Engineer: A tyrosine at the end of a helix marks this site on the target, a bacterial acylphosphatase. The target sequence is: MMRLEAKIKGVVQGVGYRFYTVRKAREYGLVGYVKNLPNGNVLVVAEGEKGLLEDFLNDLRIGPYGAHVSGVEVNWSERTEGFKDFTVAF

The binder is a nanobody that starts as: QVQLVESGGGMVQPGGSLRLSCAASGFTFSEYVMAWVRRAPGKGPEWVSTIVGSGSSTYYADSVKGRFTISRDNAKNTLYLQMNSLKPEDTALYYCARNVFGGNPFSPSGYAYWGQGTQVTVSS

Modelled complex:
Amino acid sequence: MMRLEAKIKGVVQGVGYRFYTVRKAREYGLVGYVKNLPNGNVLVVAEGEKGLLEDFLNDLRIGPYGAHVSGVEVNWSERTEGFKDFTVAF
Amino acid sequence: QVQLVESGGGMVQPGGSLRLSCAASGFTFSEYVMAWVRRAPGKGPEWVSTIVGSGSSTYYADSVKGRFTISRDNAKNTLYLQMNSLKPEDTALYYCARNVFGGNPFSPSGYAYWGQGTQVTVSS
Repeated sequence: MMRLEAKIKGVVQGVGYRFYTVRKAREYGLVGYVKNLPNGNVLVVAEGEKGLLEDFLNDLRIGPYGAHVSGVEVNWSERTEGFKDFTVAF
Repeated sequence: QVQLVESGGGMVQPGGSLRLSCAASGFTFSEYVMAWVRRAPGKGPEWVSTIVGSGSSTYYADSVKGRFTISRDNAKNTLYLQMNSLKPEDTALYYCARNVFGGNPFSPSGYAYWGQGTQVTVSS
């Protein structure tokens, strides 16, 4: 199992990005959270199988129709927190 | 309550084909990773194939690659397994399974909800 931390840059708040993220994470069976950052970016933390996380990351780069993703900062690790669900965090 | 009901099993000669179906209810089908898992006589469960909730990614055990195709129809809440070029070693009880979030999707241990299974028997 792997951990993905992604910081999503662009027009990504107030455009349904967090709901898109939760739906996609569940479709891949992933756990973790998504949250808005004060700087306008979105933070995504996801844990699961690496191949599924890579497919998930590709969907994060696309985003929902209302979003414009200008960049994604990615960090991988093998440390996991043992999340039970994928949720919106605040 | 989660319900998974498999169908489409039967007896078939080597080289034949079968299509398994799994009717799902009691949950939002499109949000879950689904798998087929089989149990041969006297053996433990063996992961066969996995499909992500959207249907965009599919995965297969080496023993079935090129012969089996997993698919889903999210409008009908139905999971499928097309089995071609069947061999005697494919004889098993085939289960439809729904994932546990964060579980290993390529192992029976990643699945907490199972149907009753449908029997596939491949013999001359």

Analyst: Every structure and every effect on binding here is computed, not measured.

Engineer: The first round is E31W in the binder's CDR1, where the glutamate only grazes target R26 and E27. Is it predicted to strengthen or weaken binding?

Analyst: To weaken it. Tryptophan brushes the same residues just as lightly, so it probably gives up a useful charge near target R26 without gaining any packing.

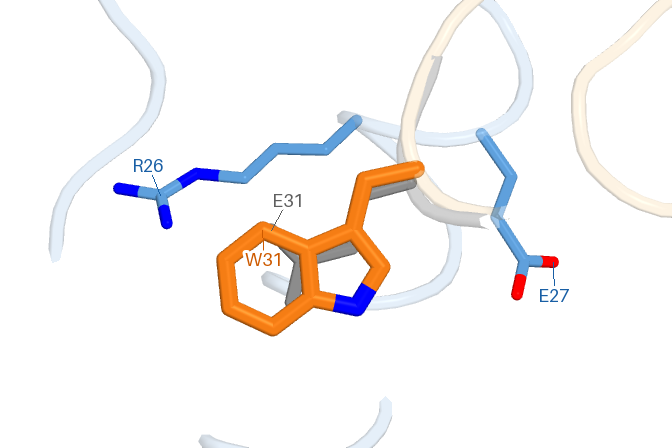
E31W beside target R26 and E27, with the old side chain gray, the new one orange and target residues blue. Each close-up shows one of several predicted models, with close polar atoms joined by dashes; the text goes by what most predictions agree on, which may be fewer bonds.

Engineer: In CDR3, binder F106 rests against target E49. Should F106L be considered a gain-of-binding variant?

Analyst: No, it is predicted to lose binding. Leucine reaches target L52 as well as E49, so the contacts alone don't explain the loss. The broad aromatic ring may simply cover this surface better.

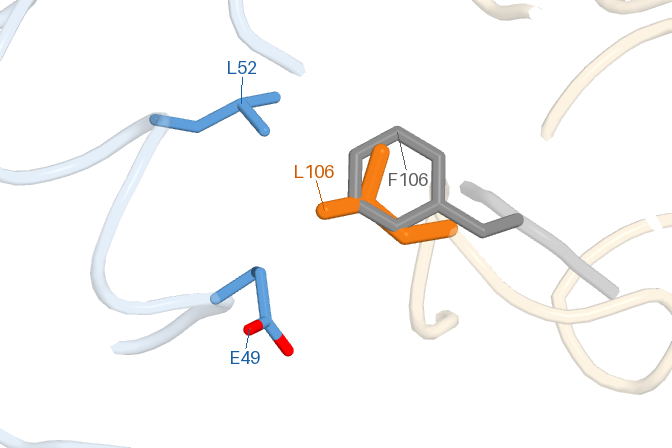
F106L with target E49 and L52.

Engineer: Back to binder E31, on the fringe of target R26 and E27. If the design acquires E31H, which way would binding move?

Analyst: Downward, the prediction says. Histidine stays on that same fringe. Like tryptophan, it removes the negative charge, which may be their shared cost.

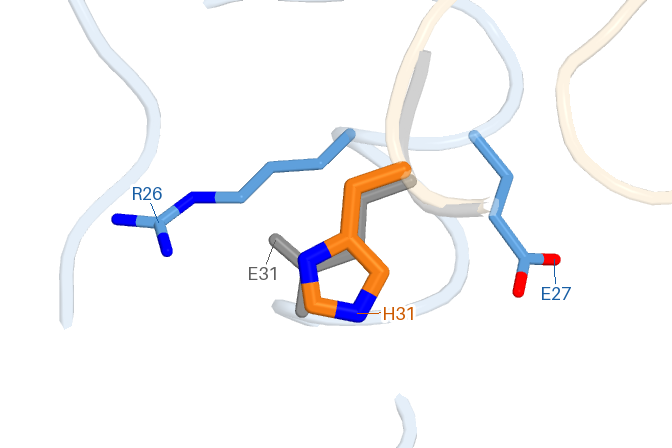
E31H near target R26 and E27.

Engineer: Binder V33, in CDR1, sits against target Y28, that helix-end tyrosine. Is V33L tolerated without loss of affinity?

Analyst: No, predicted affinity falls. Leucine keeps target Y28 and extends to G29, but the longer side chain probably crowds a space that valine already fills.

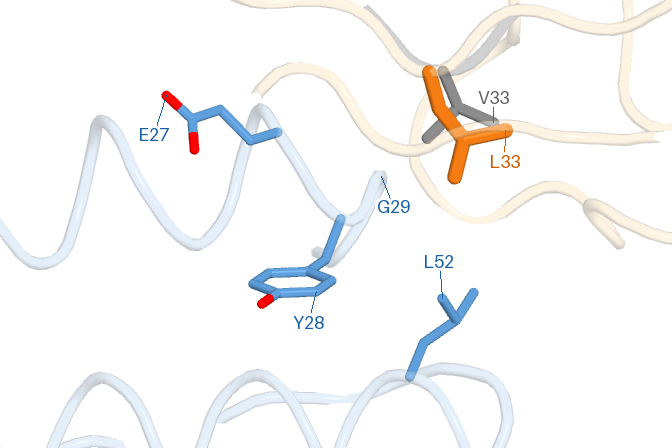
V33L among target E27, Y28, G29 and L52.

Engineer: Binder G102, in CDR3, makes a backbone-to-backbone hydrogen bond with target G29. Is G102T expected to strengthen or weaken binding?

Analyst: To weaken it greatly. No reliable bound arrangement emerges, so there are no new contacts to describe. Pairing backbones requires a close approach, which a branched side chain probably obstructs.

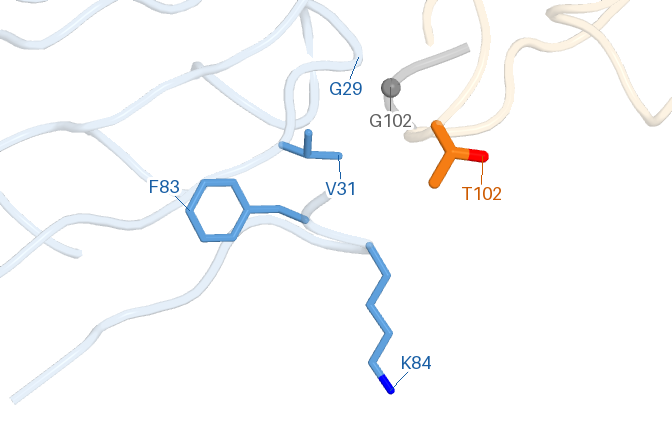
G102T with target G29, V31, F83 and K84.

Engineer: Binder S30, in CDR1, just brushes target E27. Does S30M count as a gain of binding?

Analyst: No, modelled binding drops. Methionine has only the same glancing contact, likely leaving a greasy side chain exposed beside a charged surface.

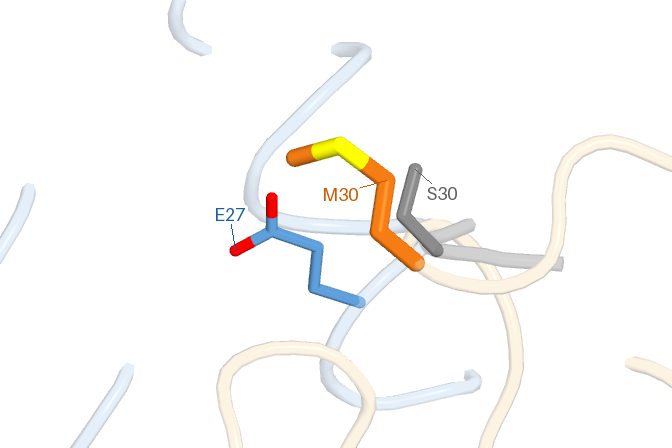
S30M beside target E27.

Engineer: In CDR2, binder V52 leans on target Y28. Where would V52F take binding?

Analyst: Far downward in the prediction, and the nanobody can't be placed with confidence. A phenyl ring is probably too bulky for the space beside the tyrosine.

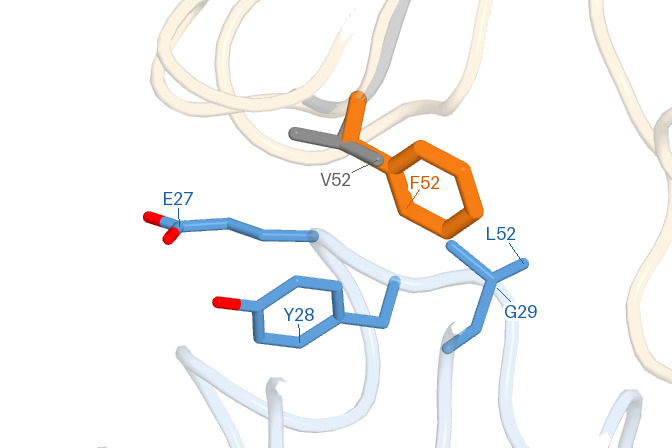
V52F laid onto the earlier design's pose, with target E27, Y28, G29 and L52.

Engineer: This round pairs S30D with Y59Q. Binder S30 grazes target E27, while Y59 in CDR2 lies against target L52 and hydrogen-bonds to D55. Is the pair tolerated without loss of affinity?

Analyst: No, computed affinity is lower. Binder D30 and E31 both form salt bridges with target R23, but Q59 holds no lasting contact. The new bridges may not repay the loss of the tyrosine's interactions, though the mutations' effects can't be separated.

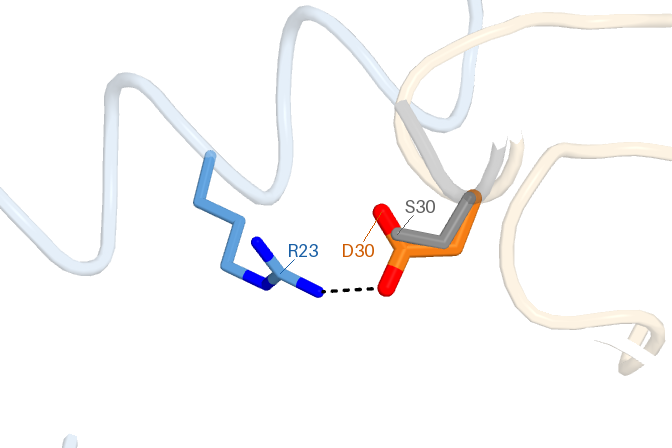
S30D with target R23.

Engineer: Binder V33 and V52 both press on target Y28. Are V33G and V52A together predicted to strengthen or weaken binding?

Analyst: To weaken it sharply, leaving no dependable model of the complex. Trimming both valines plausibly strips the tyrosine of its hydrophobic cover, although neither mutation can be blamed alone.

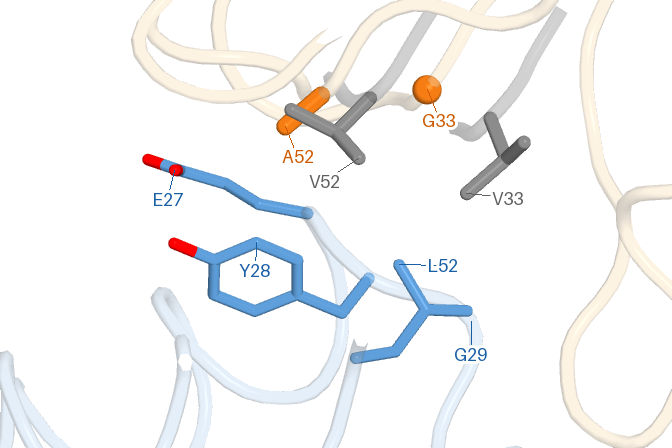
V33G and V52A with target E27, Y28, G29 and L52.

Engineer: Binder S54 in CDR2 skims target E27, and F101 in CDR3 lies over target R26 and G29. Should S54Y with F101K be considered a gain-of-binding variant?

Analyst: No, a large loss is predicted, and the binder's placement is uncertain. The added bulk at 54, the swap of ring for lysine at 101, or both could be responsible.

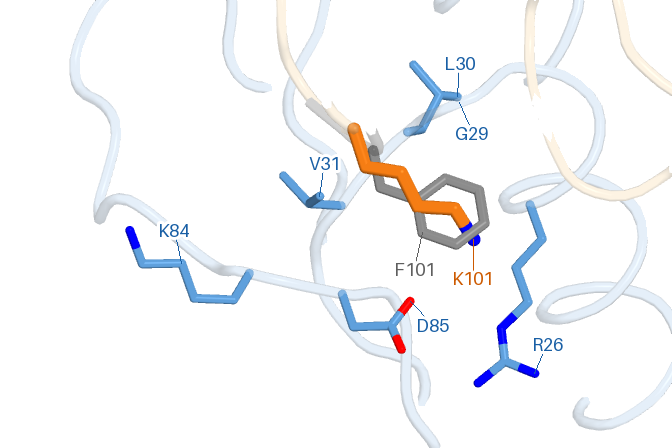
F101K with target R26, G29, K84 and D85.

Engineer: The backbone of binder G53, in CDR2, hydrogen-bonds to the backbone of target E27. Supposing the design acquires G53K, which way would binding go?

Analyst: Steeply downward, by prediction, with no trustworthy docked structure. This spot probably needs glycine's small size or its freedom to bend the chain. The starting sequence is still the best design so far.

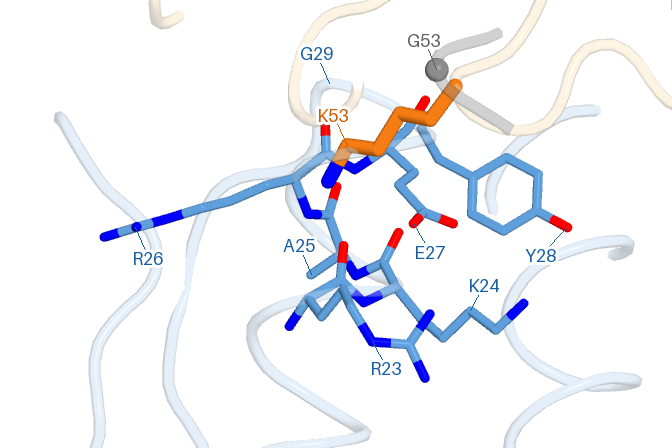
G53K laid onto the earlier design's pose, with target R23 through G29.

Engineer: Binder Y59 meets target L52 and hydrogen-bonds to D55. Is Y59R tolerated without loss of affinity?

Analyst: Yes, and predicted affinity even improves, so it carries forward. Arginine touches target G51, L52 and D55 only lightly, while binder V52 now also settles against target L52. A positive charge near the acidic D55 may help, as may the valine's added packing, but such light contacts leave the cause uncertain.

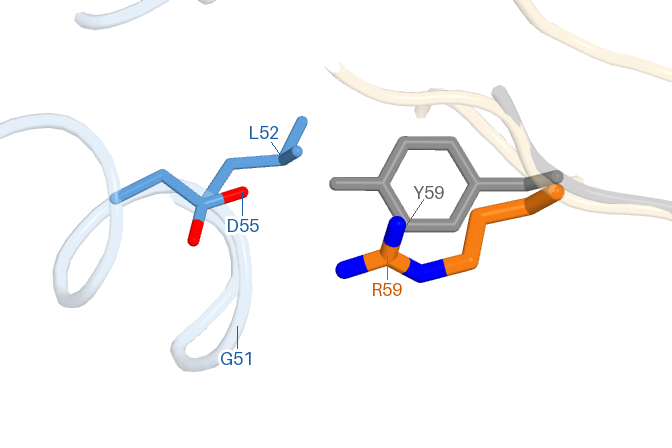
Y59R with target G51, L52 and D55.

Engineer: On that design, binder V52 contacts target Y28 and L52, and binder F101 covers target R26 and G29. Is V52L with F101Y predicted to strengthen or weaken binding?

Analyst: To weaken it severely, with no convincing bound position. Crowding at 52 would agree with V52F, but the hydroxyl added at 101 could also contribute.

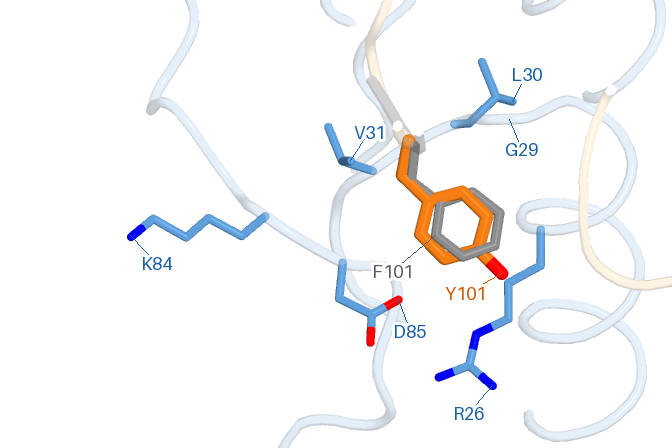
F101Y with target R26, G29, K84 and D85.

Engineer: Binder R59 skims target G51, L52 and D55, and binder F106 now rests on target E49 and L52. Does R59Y with F106S qualify as a gain of binding?

Analyst: No, computed binding falls a long way. The restored tyrosine meets target L52 without its earlier hydrogen bond, the serine makes no persistent contact, and binder V52 loses its hold on target L52. Undoing Y59R probably costs something, and removing the ring at 106 likely adds to it.

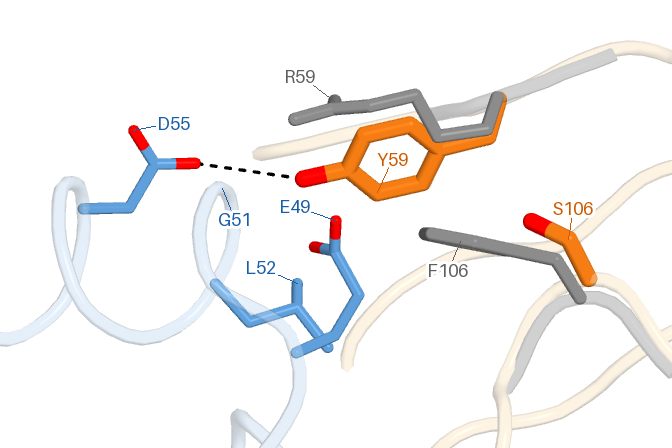
R59Y and F106S with target E49, G51, L52 and D55.

Engineer: Binder V33 touches target Y28, and binder G102 pairs with the backbone of target G29. If the best design so far acquires V33R and G102W, where would binding move?

Analyst: Far downward is the prediction, and the complex has no reliable geometry. Both mutations put large side chains where more modest enlargements already fare poorly, so either could push the surfaces apart.

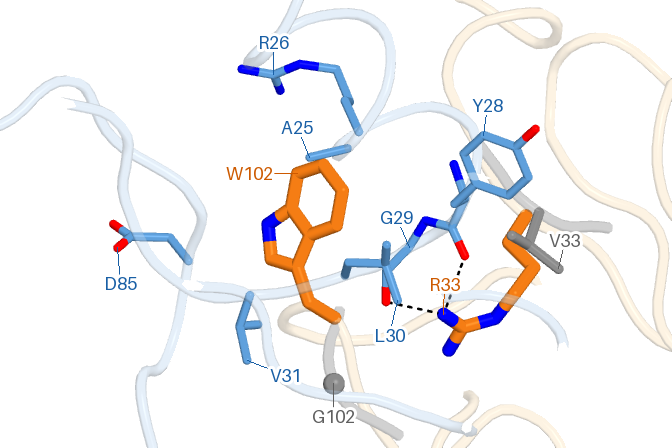
V33R and G102W with target R26, Y28, G29 and D85.

Engineer: Binder F101 still lies across target R26 and G29. Is F101R tolerated without loss of affinity?

Analyst: Yes, modelled affinity rises, and the mutation joins Y59R. Arginine keeps the packing against target R26 and G29 and adds a salt bridge to D85, on a target strand. Binder E31 now also leans on target R26. These gains apparently outweigh placing a positive charge close to R26. The earlier lysine comes paired with S54Y, so it can't tell us whether any positive residue would do.

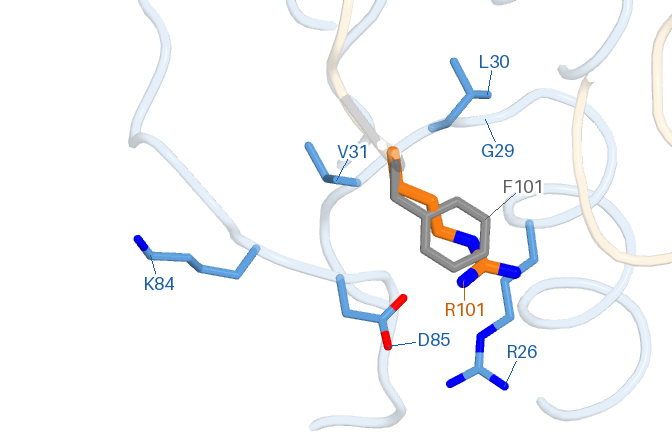
F101R with target R26, G29, K84 and D85.

Engineer: Binder G53 retains its backbone hydrogen bond to target E27. Is G53N expected to strengthen or weaken binding?

Analyst: To weaken it greatly, with no credible placement of the binder. Asparagine can often adopt glycine-like backbone angles, so this result, alongside G53K, suggests there is little room for a side chain.

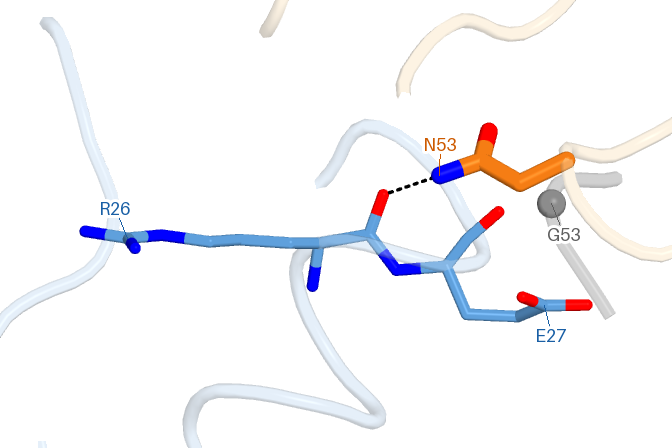
G53N beside target R26 and E27.

Engineer: Binder S57 in CDR2 hydrogen-bonds to target D55, while G103 in CDR3 has no regular partner on the target. Should S57T with G103A be considered a gain-of-binding variant?

Analyst: Yes, it gains predicted binding, and both mutations stay. Threonine keeps the hydrogen bond and adds packing against target L52, while alanine grazes target M1. Binder R59 loses a salt bridge to target D55 that it makes in the preceding design. Threonine's extra methyl group is a plausible source of the gain, but alanine might also steady the loop, and neither is tested alone.

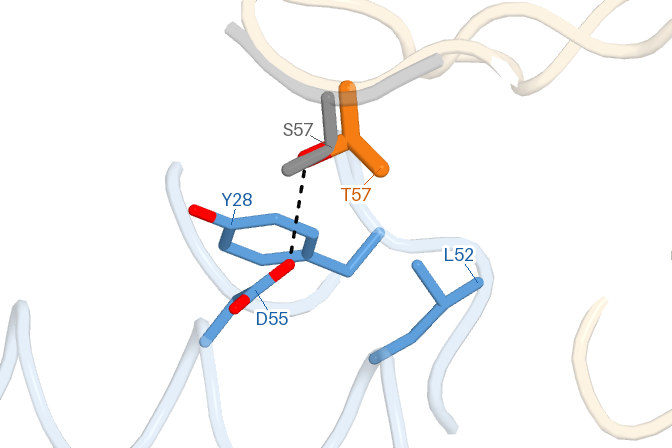
S57T with target Y28, L52 and D55.

Engineer: Which design is the best overall?

Analyst: The one carrying S57T, Y59R, F101R and G103A. It is predicted to bind far better than the start, and its interface is modelled with confidence. Its sequence is: QVQLVESGGGMVQPGGSLRLSCAASGFTFSEYVMAWVRRAPGKGPEWVSTIVGSGSTTRYADSVKGRFTISRDNAKNTLYLQMNSLKPEDTALYYCARNVRGANPFSPSGYAYWGQGTQVTVSS

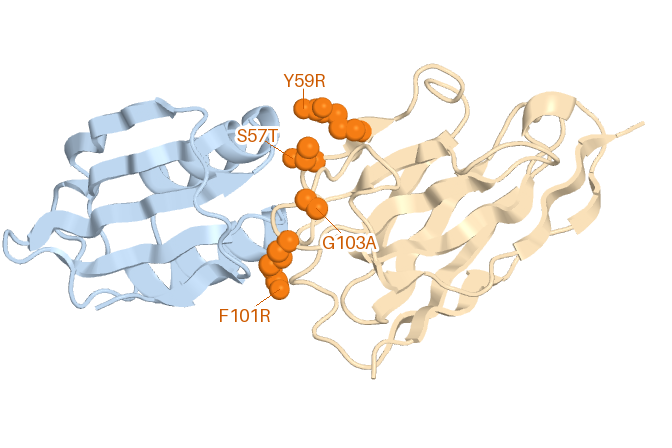
The whole final complex, with the target pale blue, the binder pale orange and side chains that differ from the start as orange spheres.

Engineer: What does this target want from a binder?

Analyst: The predictions favor a close fit around the end of the target's helix. Binder G53 and G102 pair with the backbones of target E27 and G29, while the compact valines at binder 33 and 52 cover target Y28. Nearby, binder P105 and F106 rest on target E49, with the aromatic ring also reaching L52.

Around that core, they favor side chains that combine packing with a polar interaction. Binder R101 lies over target R26 and G29 and bridges to D85. Binder T57 touches target L52 and hydrogen-bonds to D55. Binder E31 both packs against target R26 and forms a salt bridge with it in the final model. Arginine is also preferred to tyrosine at binder 59, though it ends with no firm contact of its own.

They argue against replacing the glycines at binder 53 and 102, resizing the valines, giving up the ring at 106, or putting larger uncharged residues at 30 and 31, where they find little to hold.